# Mutating a nanobody against a plant leucine-rich repeat domain

The binder covered a surface near the amino terminus of its target, a leucine-rich repeat-containing N-terminal plant-type domain-containing protein from Mesangiospermae. Loops, short helices and a strand there presented hydrophobic side chains bordered by charged and polar ones. All structures and outcomes here were computed, so the verdicts reflect predicted interface scores and no measured affinity.

Target sequence: MTCRYIGPNNFSGTLPPELGNLVKLKTLYMDSCGLGGEIPSTFAKLTNMVNLWASDNPFSGKIPDFIGNWTQLTDLRFQGNSFEGPIPTSFSQLTSLSIL

Starting nanobody: QVQLVETGGGLVQAGGSLRLSCAASGNIDDLFVFGWFRQAPGKQRELVAAIILESFPGYADSVKGRFTISRDNTKGSVYLQMNSLKPEDTAVYYCAAKDVLSTRPEWQYWGRGTQVTVSS

This is the structural model for those sequences.
């Protein structure tokens, strides 16, 4: 179990909403980081995102619809979380997306 | 271009303290994570502490409660306060940083390292 790409093994918290202000952010690799709660609504602003790896965390709530507006997104990894409900219909516009 | 320079390493007796500093210079506005790695002889490099933005820190279990990472917003500096040092903490310590523009999983910028030696 490694959270080696943004920090050590366990952050024990939720994502800071202030990350949504990094509008240039292209990748966020945070697998197995002990991160919980819901994906912050401020992440709607991260429209330059290309890769989001968030597997094997206790994230909860619904997979956010706003990810469908991330038109540069090619790799989304949400396996091993506590998300509820279906993949949002807005994802149909992400024709190059590889989702797990 | 970004340059990271570590200072503050040295020799200290077990139970003692050291404070490492990492001065970041160049185009640092796009850096969003800073971290401290260490590598002991014959071992793999390990991440011991990281700070996202200015106020969201994380620690490896082996250093939690003893080490504190912090960032000084006005000076472009990142610190590692190391308390209750043990001989097992002996290593070269590296400062590293991640850039918002990169699409690679690896950390983009690295310092040359500073030696920390903890004698028993």
């Amino acid at each position: 179990m490694t959270c080696r790409y943004i920090g050590p093994n366990n952050f024990s918290g939720t994502l800071p909403p202030e990350l949504g202000n990094l509008v240039k952010l292209k990748t966020l690799y945070m697998d197995s980081c002990g991160l919980g709660g819901e994906i912050p609504s401020t992440f709607a602003k991260l429209t330059n995102m290309v890769n989001l790896w968030a597997s094997d965390n206790p994230f909860s709530g619904k997979i956010p619809d706003f990810i469908g507006n991330w038109t540069q997104l090619t790799d989304l990894r949400f396996q091993g979380n506590s998300f509820e409900g279906p993949i949002p219909t807005s994802f149909s516009q992400l024709t190059s997306l590889s989702i797990l | 271009q970004v340059q990271l320079v570590e200072t503050g390493g040295g020799l200290v007796q077990a139970g003692g303290s050291l404070r490492l500093s990492c001065a970041a210079s160049g185009n640092i506005d796009d850096l969003f994570v800073f971290g401290w790695f260490r590598q002991a002889p014959g071992k793999q490099r390990e991440l011991v502490a990281a700070i996202i933005l200015e106020s969201f820190p994380g620690y490896a279990d082996s250093v939690k409660g003893r080490f504190t990472i912090s960032r000084d917003n006005t000076k472009g500096s990142v610190y590692l306060q190391m308390n209750s040092l043990k001989p097992e903490d002996t290593a070269v310590y590296y400062c590293a940083a991640k850039d918002v523009l990169s699409t690679r999983p690896e950390w983009q910028y690295w310092g040359r390292g500073t030696q920390v030696t903890v004698s028993s």

Numbering is sequential along each chain, without an antibody scheme, and residues belong to the binder unless assigned to the target. Initially, CDR1 lay against target Leu22, Lys24 and Leu25, CDR2 covered target Phe11, Pro16 and Leu19, and CDR3 ran along target Lys24 to Tyr29 and reached target Arg4 to Ile6. Each variant was built on and compared with the incumbent, the best design so far.

1. Phe32Tyr + Val33Asp + Pro57Thr was far inferior by the score. In CDR1, Phe32 had rested on target Leu22, Leu25 and Leu28, while Val33 only grazed target Ile6. Pro57 in CDR2 scarcely met target Phe11. The variant had no reliable pose, so contacts could not explain the loss.

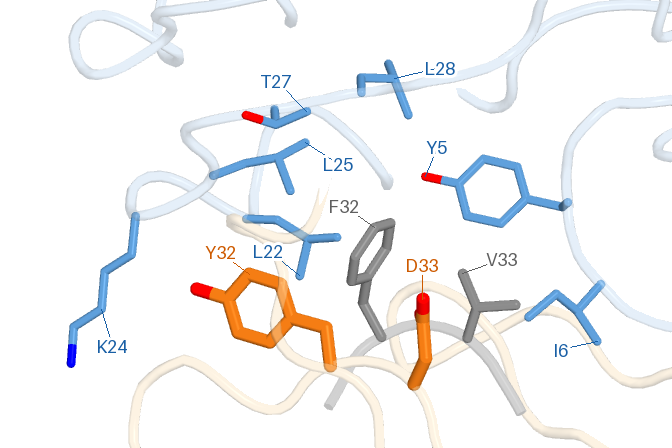
Phe32Tyr and Val33Asp near target Ile6, Leu22, Leu25 and Leu28, with old side chains gray, new ones orange and target residues blue. Only one of the repeated predictions is pictured each time, with dashes for its possible hydrogen bonds; the text counts only contacts that most of the models share.

2. Phe56Leu + Pro57Thr + Arg104Lys was predicted to be tolerated, without displacing the incumbent. In CDR2, Leu56 kept target Phe11 and Pro16 and added target Leu35. Threonine supplied the backbone NH that proline lacks, and its backbone bonded to that of target Ser12. Lys104 in CDR3 made no lasting contact. The pose shifted and Asp30 lost its salt bridge to target Lys24, so gains and losses may have cancelled.

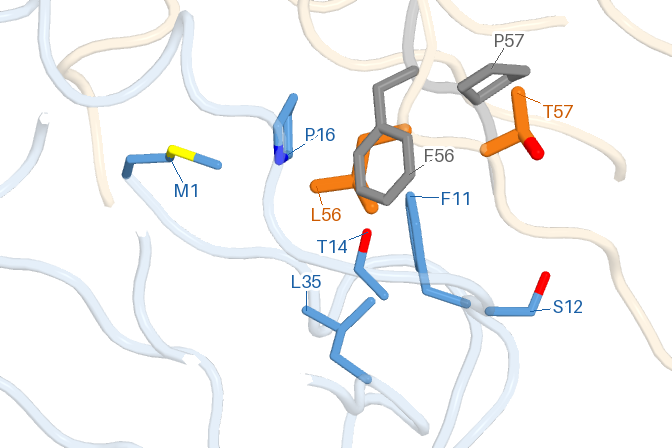
Phe56Leu and Pro57Thr beside target Phe11, Ser12, Pro16 and Leu35.

3. Phe32Tyr + Phe56Leu + Trp107Tyr had higher predicted affinity and became the incumbent. Tyr32 preserved the packing on the target leucines, and Leu56 lay against target Phe11, Gly13 and Pro16. In CDR3, Tyr107 hydrogen-bonded to the backbone of target Ile6, where tryptophan had used target Arg4. Ala50 and Ile52 gained packing on target Phe11 and Pro16, respectively. CDR2 may have seated more closely, but no single mutation could be credited.

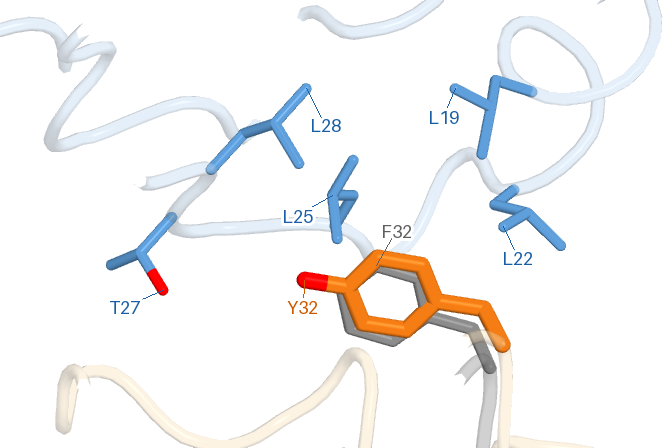
Phe32Tyr beside target Leu22, Leu25 and Leu28.

4. With Val33Asp + Glu54Pro + Pro57Thr, predicted binding was much weaker. Pro54 in CDR2 met target Pro16, where glutamate had made no lasting contact, but Asp33 and Thr57 only brushed the target. The pose moved, separating Asp30 from target Lys24 and Tyr32 from target Leu22 and Leu25. These CDR1 losses plausibly outweighed the new packing.

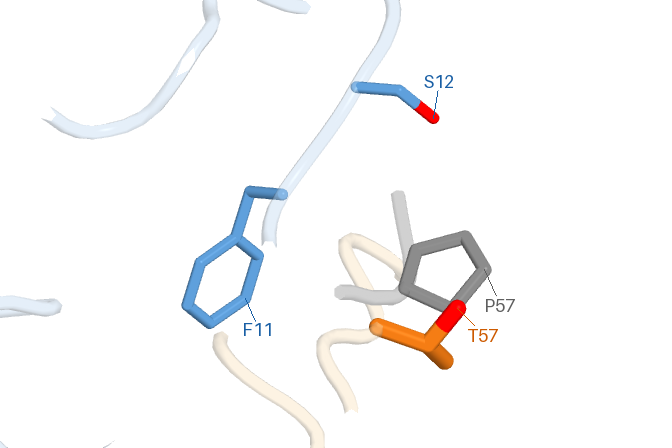
Pro57Thr near target Phe11 and Ser12.

5. Gly58Leu + Tyr59Phe + Ser102Arg was predicted to be severely damaging. Leu58 in CDR2 settled on target Phe11, while Ala50 and Ile52 lost it, suggesting that the added bulk displaced them. Phe59 remained marginal. In CDR3, Arg102 lacked the hydrogen bond that the Ser102 backbone had made to target Thr27.

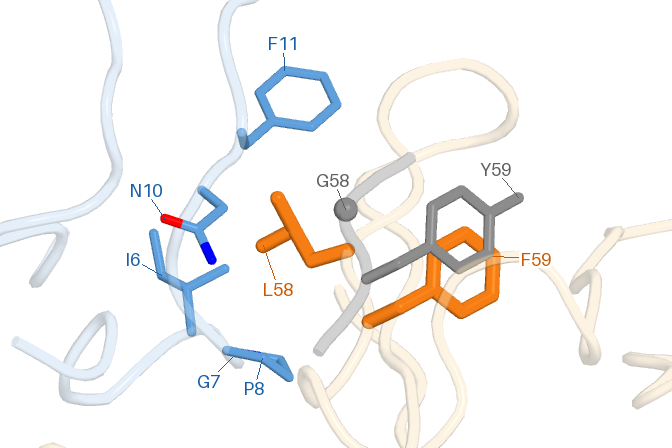
Gly58Leu and Tyr59Phe near target Pro8, Asn10 and Phe11.

6. Val33Asp + Leu53Tyr + Glu54Pro was superior by the score, and all three mutations entered the incumbent. In a shifted pose, Asp33 hydrogen-bonded to the backbone of target Met1. Tyr53 in CDR2 extended leucine's coverage of target Glu18 and Leu19 to target Leu22, and Pro54 rested on target Pro16 and Glu18. Tyr32 and Tyr59 gained hydrogen bonds to target Thr27 and Asn10, respectively. Variant 4 had shared Asp33 and Pro54, so the difference lay in gaining Tyr53, keeping Pro57, or both.

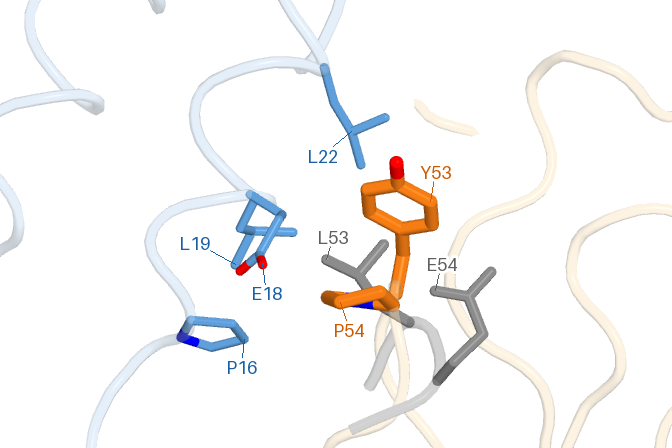
Leu53Tyr and Glu54Pro against target Pro16, Glu18, Leu19 and Leu22.

7. Predicted affinity was far lower for Ser102Leu + Thr103His + Tyr107Phe. The backbones of Ser102 and Thr103 had bonded to target Thr27 and Tyr29. Leu102 instead paired with the backbone of target Met1, His103 leaned on target Thr27, and Phe107 found target Tyr5. The larger side chains may have dislodged CDR3, and CDR1 also lost target Leu22, Lys24 and Leu25.

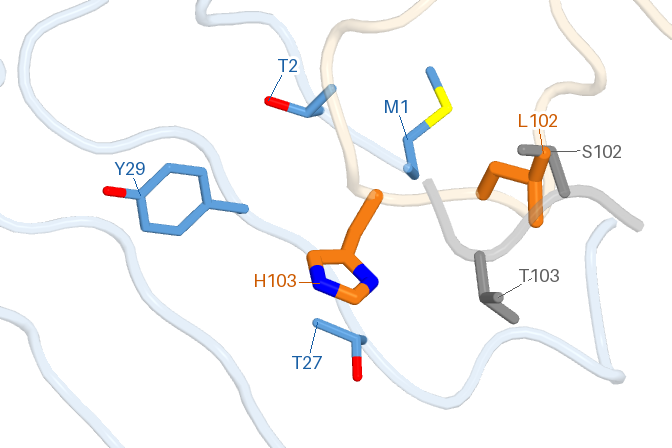
Thr103His and Ser102Leu near target Met1, Thr27 and Tyr29, with the old binder overlaid on the new pose.

8. Tyr53Leu + Leu56Phe + Pro57Thr gave much weaker predicted binding. No dependable pose emerged to replace the packing of Tyr53 on target Leu19 and Leu22 or of Leu56 on target Phe11 and Leu35. Two mutations merely restored starting residues, suggesting that their suitability depended on their neighbours.

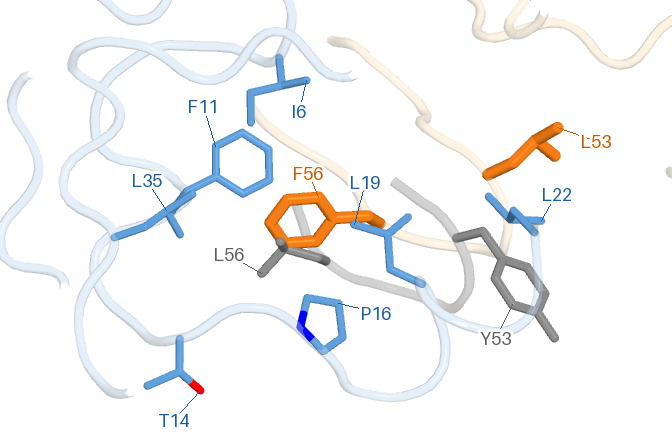
Leu56Phe and Tyr53Leu near target Phe11, Pro16, Leu19 and Leu22.

9. Tyr59Ile + Lys98Phe + Thr103Val was inferior by the score. Ile59 kept the backbone pairing with target Asn10, and Val103 reproduced threonine's contacts with target Lys26 and Tyr29. Phe98 in CDR3 reached target Thr2, whereas lysine had hardly engaged. The likelier cost lay in CDR1, where Asp30 lost its salt bridge and Tyr32 left target Leu22 and Leu25.

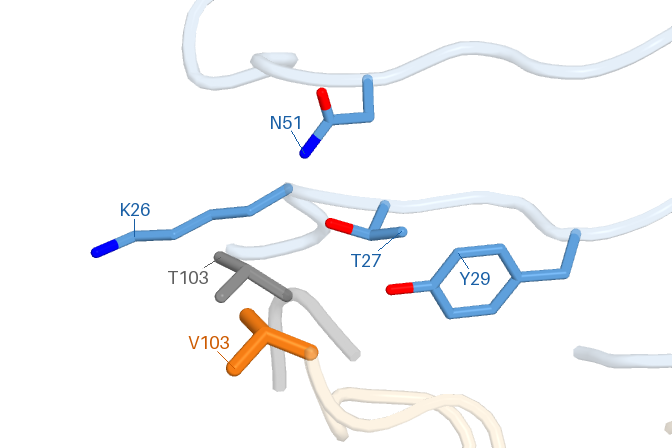
Thr103Val beside target Lys26, Thr27 and Tyr29.

10. Tyr53Ser + Gly58Asn + Thr103Ala was predicted to be highly damaging, and its pose was uncertain. Serine was probably too small to replace the ring over target Glu18, Leu19 and Leu22. Alanine also offered less surface to target Lys26, and asparagine added bulk near target Phe11.

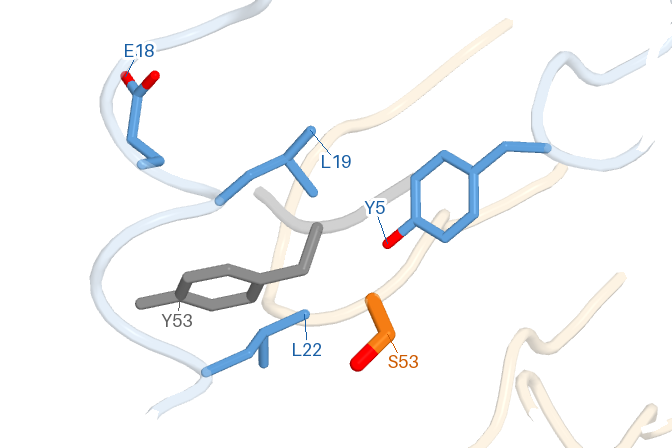
Tyr53Ser near target Glu18, Leu19 and Leu22.

11. For Asp30Arg + Ile52Lys + Leu56Ile, predicted affinity was much lower. No credible pose was found, but the chemistry suggested two problems. Arginine reversed the charge that had paired with target Lys24, and lysine put a charge where Ile52 had covered hydrophobic target Phe11 and Leu19.

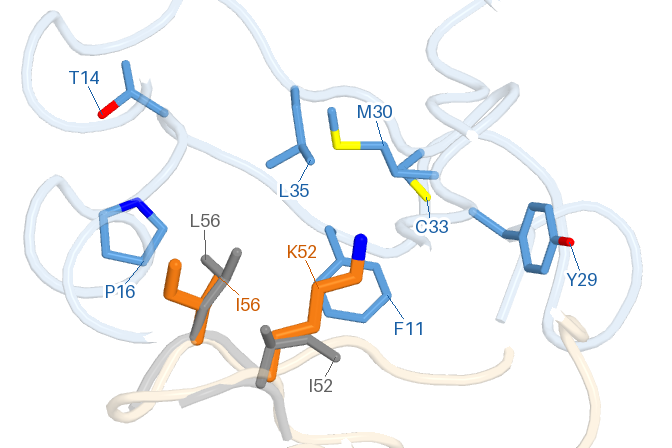
Ile52Lys and Leu56Ile near target Phe11, Pro16 and Leu35, with the variant overlaid on the earlier pose.

12. Tyr32Val + Tyr53Phe + Leu56Thr was far inferior by the score and could not be placed reliably. Valine removed the ring that had covered target Leu22 and Leu25, while threonine put a shorter, polar side chain by target Phe11, Pro16 and Leu35. Both plausibly reduced packing, whereas Phe53 sacrificed only a hydroxyl.

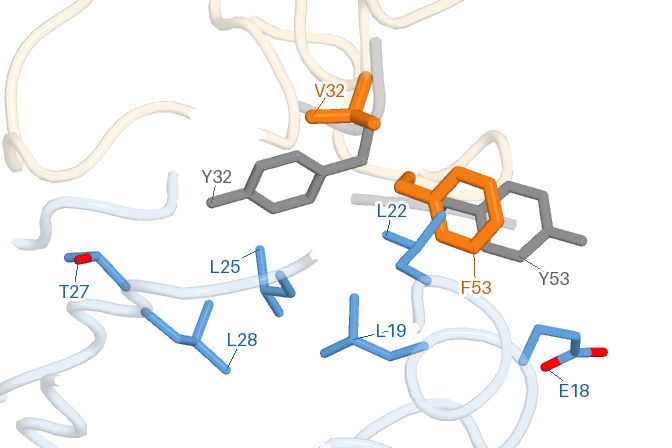
Tyr53Phe and Tyr32Val near target Leu19, Leu22, Leu25 and Leu28.

13. Tyr32His + Tyr53Phe + Pro105Phe left predicted binding about the same, and the incumbent stayed. His32 retained the packing on target Leu22 and Leu25 without the bond to target Thr27, and Phe53 matched tyrosine's contacts. In CDR3, Phe105 kept target Tyr29 and added target Met1 and Trp53. The rings at 32 and 53 thus seemed more important than their hydroxyls, although Phe105 might have masked a cost.

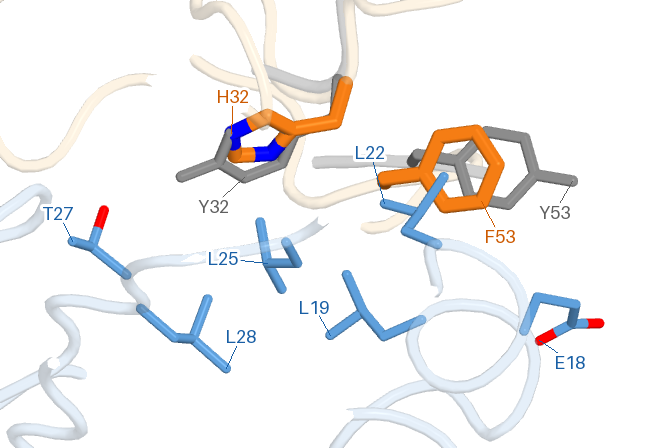
Tyr53Phe and Tyr32His against target Glu18, Leu19, Leu22 and Leu25.

14. Leu56Tyr + Thr103Ile + Arg104Lys had far lower predicted affinity and no trustworthy pose. Tyrosine may have fitted poorly in leucine's place among target Phe11, Pro16 and Leu35, or isoleucine may have crowded target Lys26. Lys104, at a position that only skimmed target Tyr29, had been tolerated in variant 2.

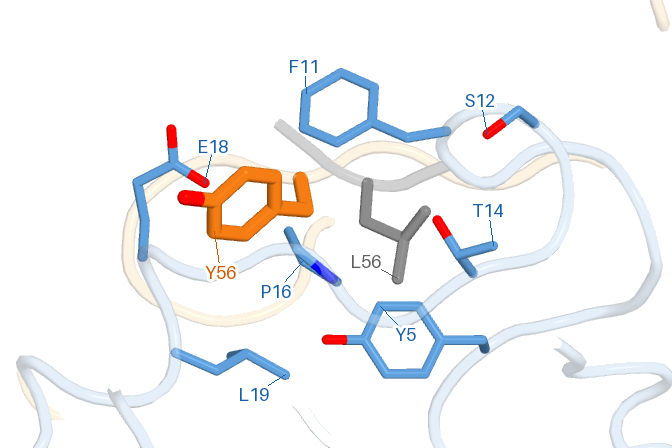
Leu56Tyr near target Phe11, Thr14 and Pro16.

15. Ile52Met + Gly58Asp + Val100Ile was predicted to be very damaging. Ile52 had covered target Phe11 and Leu19. Val100 in CDR3 had contacted target Leu22, Lys24 and Leu25 while pairing with the backbone of target Lys26. A charge at 58, near target Ile6 and Phe11, was suspect, but without a dependable pose the cause remained open.

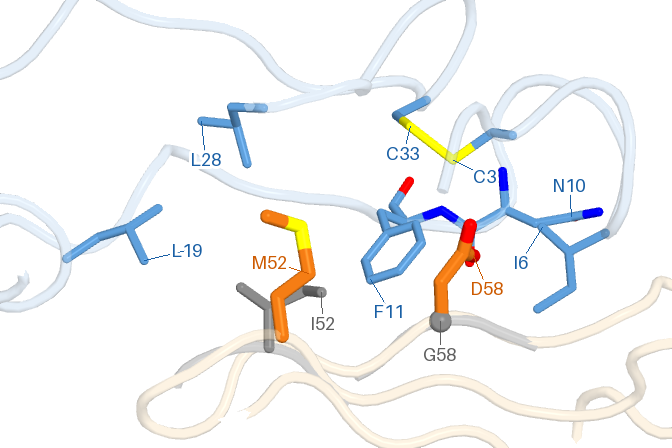
Gly58Asp and Ile52Met near target Ile6, Asn10, Phe11 and Leu19, with the variant overlaid on the earlier pose.

16. Predicted binding was much weaker with Asp30Glu + Ile52Val + Thr103Val. Glu30 kept the charge but lost the salt bridge to target Lys24. The shorter Val52 held target Phe11 but exchanged target Leu19 for target Met1. Val103 moved to target Thr27, and Tyr32 lost its contacts. Even conservative mutations apparently disturbed the fit when combined.

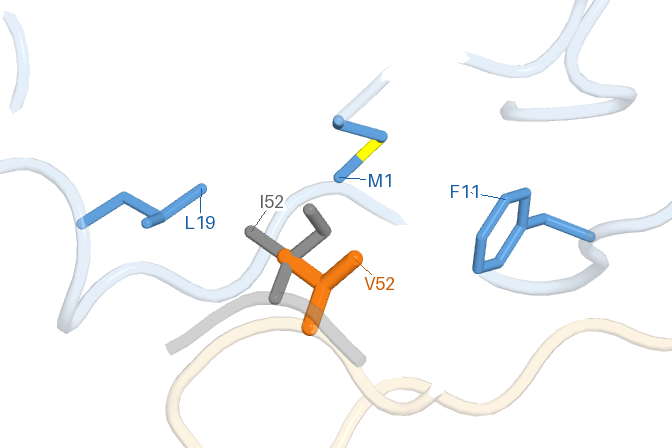
Ile52Val among target Met1, Phe11 and Leu19.

17. Ala50Phe + Tyr53Val + Tyr59Phe proved far inferior by the score. Val53 still reached tyrosine's partners, and Phe50 in CDR2 gained target Ile6. However, Phe59 lost the backbone bonds to target Asn10, Ile52 left target Phe11, and Pro54 left target Pro16. The new ring at 50 may have propped CDR2 away from the surface.

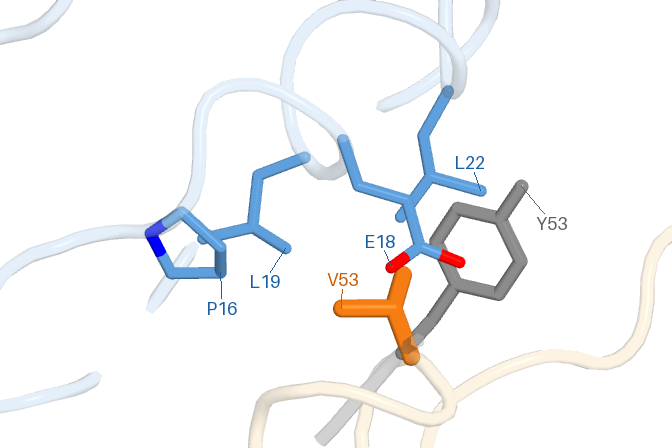
Tyr53Val beside target Glu18, Leu19 and Leu22.

18. Tyr32Lys + Leu56Pro + Thr103Pro showed far lower predicted affinity. Lys32 retained only target Leu22, Pro56 disengaged, and Pro103, lacking a backbone NH, touched target Tyr29 without bonding to it. In the altered pose Ile52 lost target Phe11 and Leu19. A new salt bridge from Asp33 to target Arg4 apparently could not compensate.

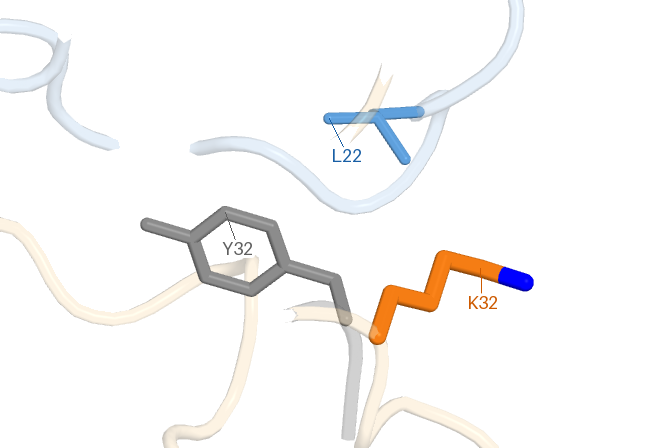
Tyr32Lys near target Leu22, with the old binder overlaid on the new pose.

19. Leu56Tyr + Thr103Ser + Glu106Ser was predicted to be strongly damaging, with no convincing pose. Glu106 in CDR3 had made no lasting contact. Suspicion therefore fell, as in variant 14, on replacing Leu56 beside target Phe11 or Thr103 beside target Lys26, but these effects could not be separated.

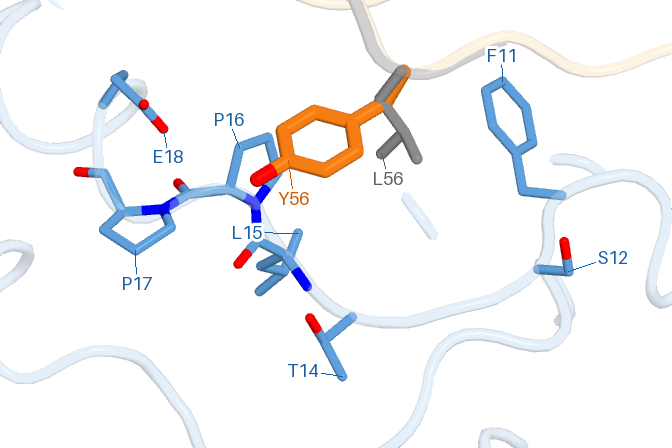
Leu56Tyr near target Phe11, Thr14 and Pro16, with the variant overlaid on the earlier pose.

The best design overall was variant 6, carrying Phe32Tyr + Val33Asp + Leu53Tyr + Glu54Pro + Phe56Leu + Trp107Tyr. It was superior to the start by the score, and its predicted interface was moderately confident.

Final sequence: QVQLVETGGGLVQAGGSLRLSCAASGNIDDLYDFGWFRQAPGKQRELVAAIIYPSLPGYADSVKGRFTISRDNTKGSVYLQMNSLKPEDTAVYYCAAKDVLSTRPEYQYWGRGTQVTVSS

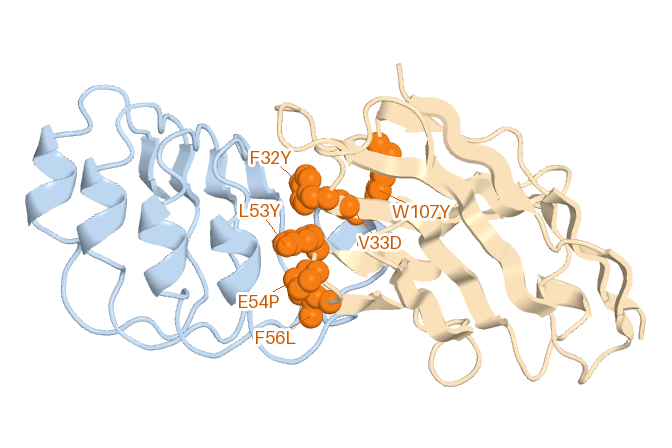
The final complex, with the target pale blue, the binder pale orange and side chains differing from the start as orange spheres.

Although mutations were never tested singly, the predictions favored broad coverage of the target's hydrophobic patch. This meant rings at 32, over target Leu22 and Leu25, and at 53, over target Glu18, Leu19 and Leu22. It also meant aliphatic Ile52 and Leu56 around target Phe11, with Pro54 against target Pro16. At the edges, the favored design paired Asp30 with target Lys24, Asp33 with target Met1, and Tyr59 and framework Lys64 with target Asn10. Compact Val100, Ser102 and Thr103 accompanied backbone bonding along target Lys26 to Tyr29.

The predictions disfavored variants with added bulk at 50, 58 or 102, small side chains at 32 or 53, positive charge at 30, 32 or 52, or replacements for Ile52, Leu56 or Thr103. New contacts generally failed to repay the loss of CDR1's hold on target Leu22, Lys24 and Leu25 or of CDR2's packing on target Phe11.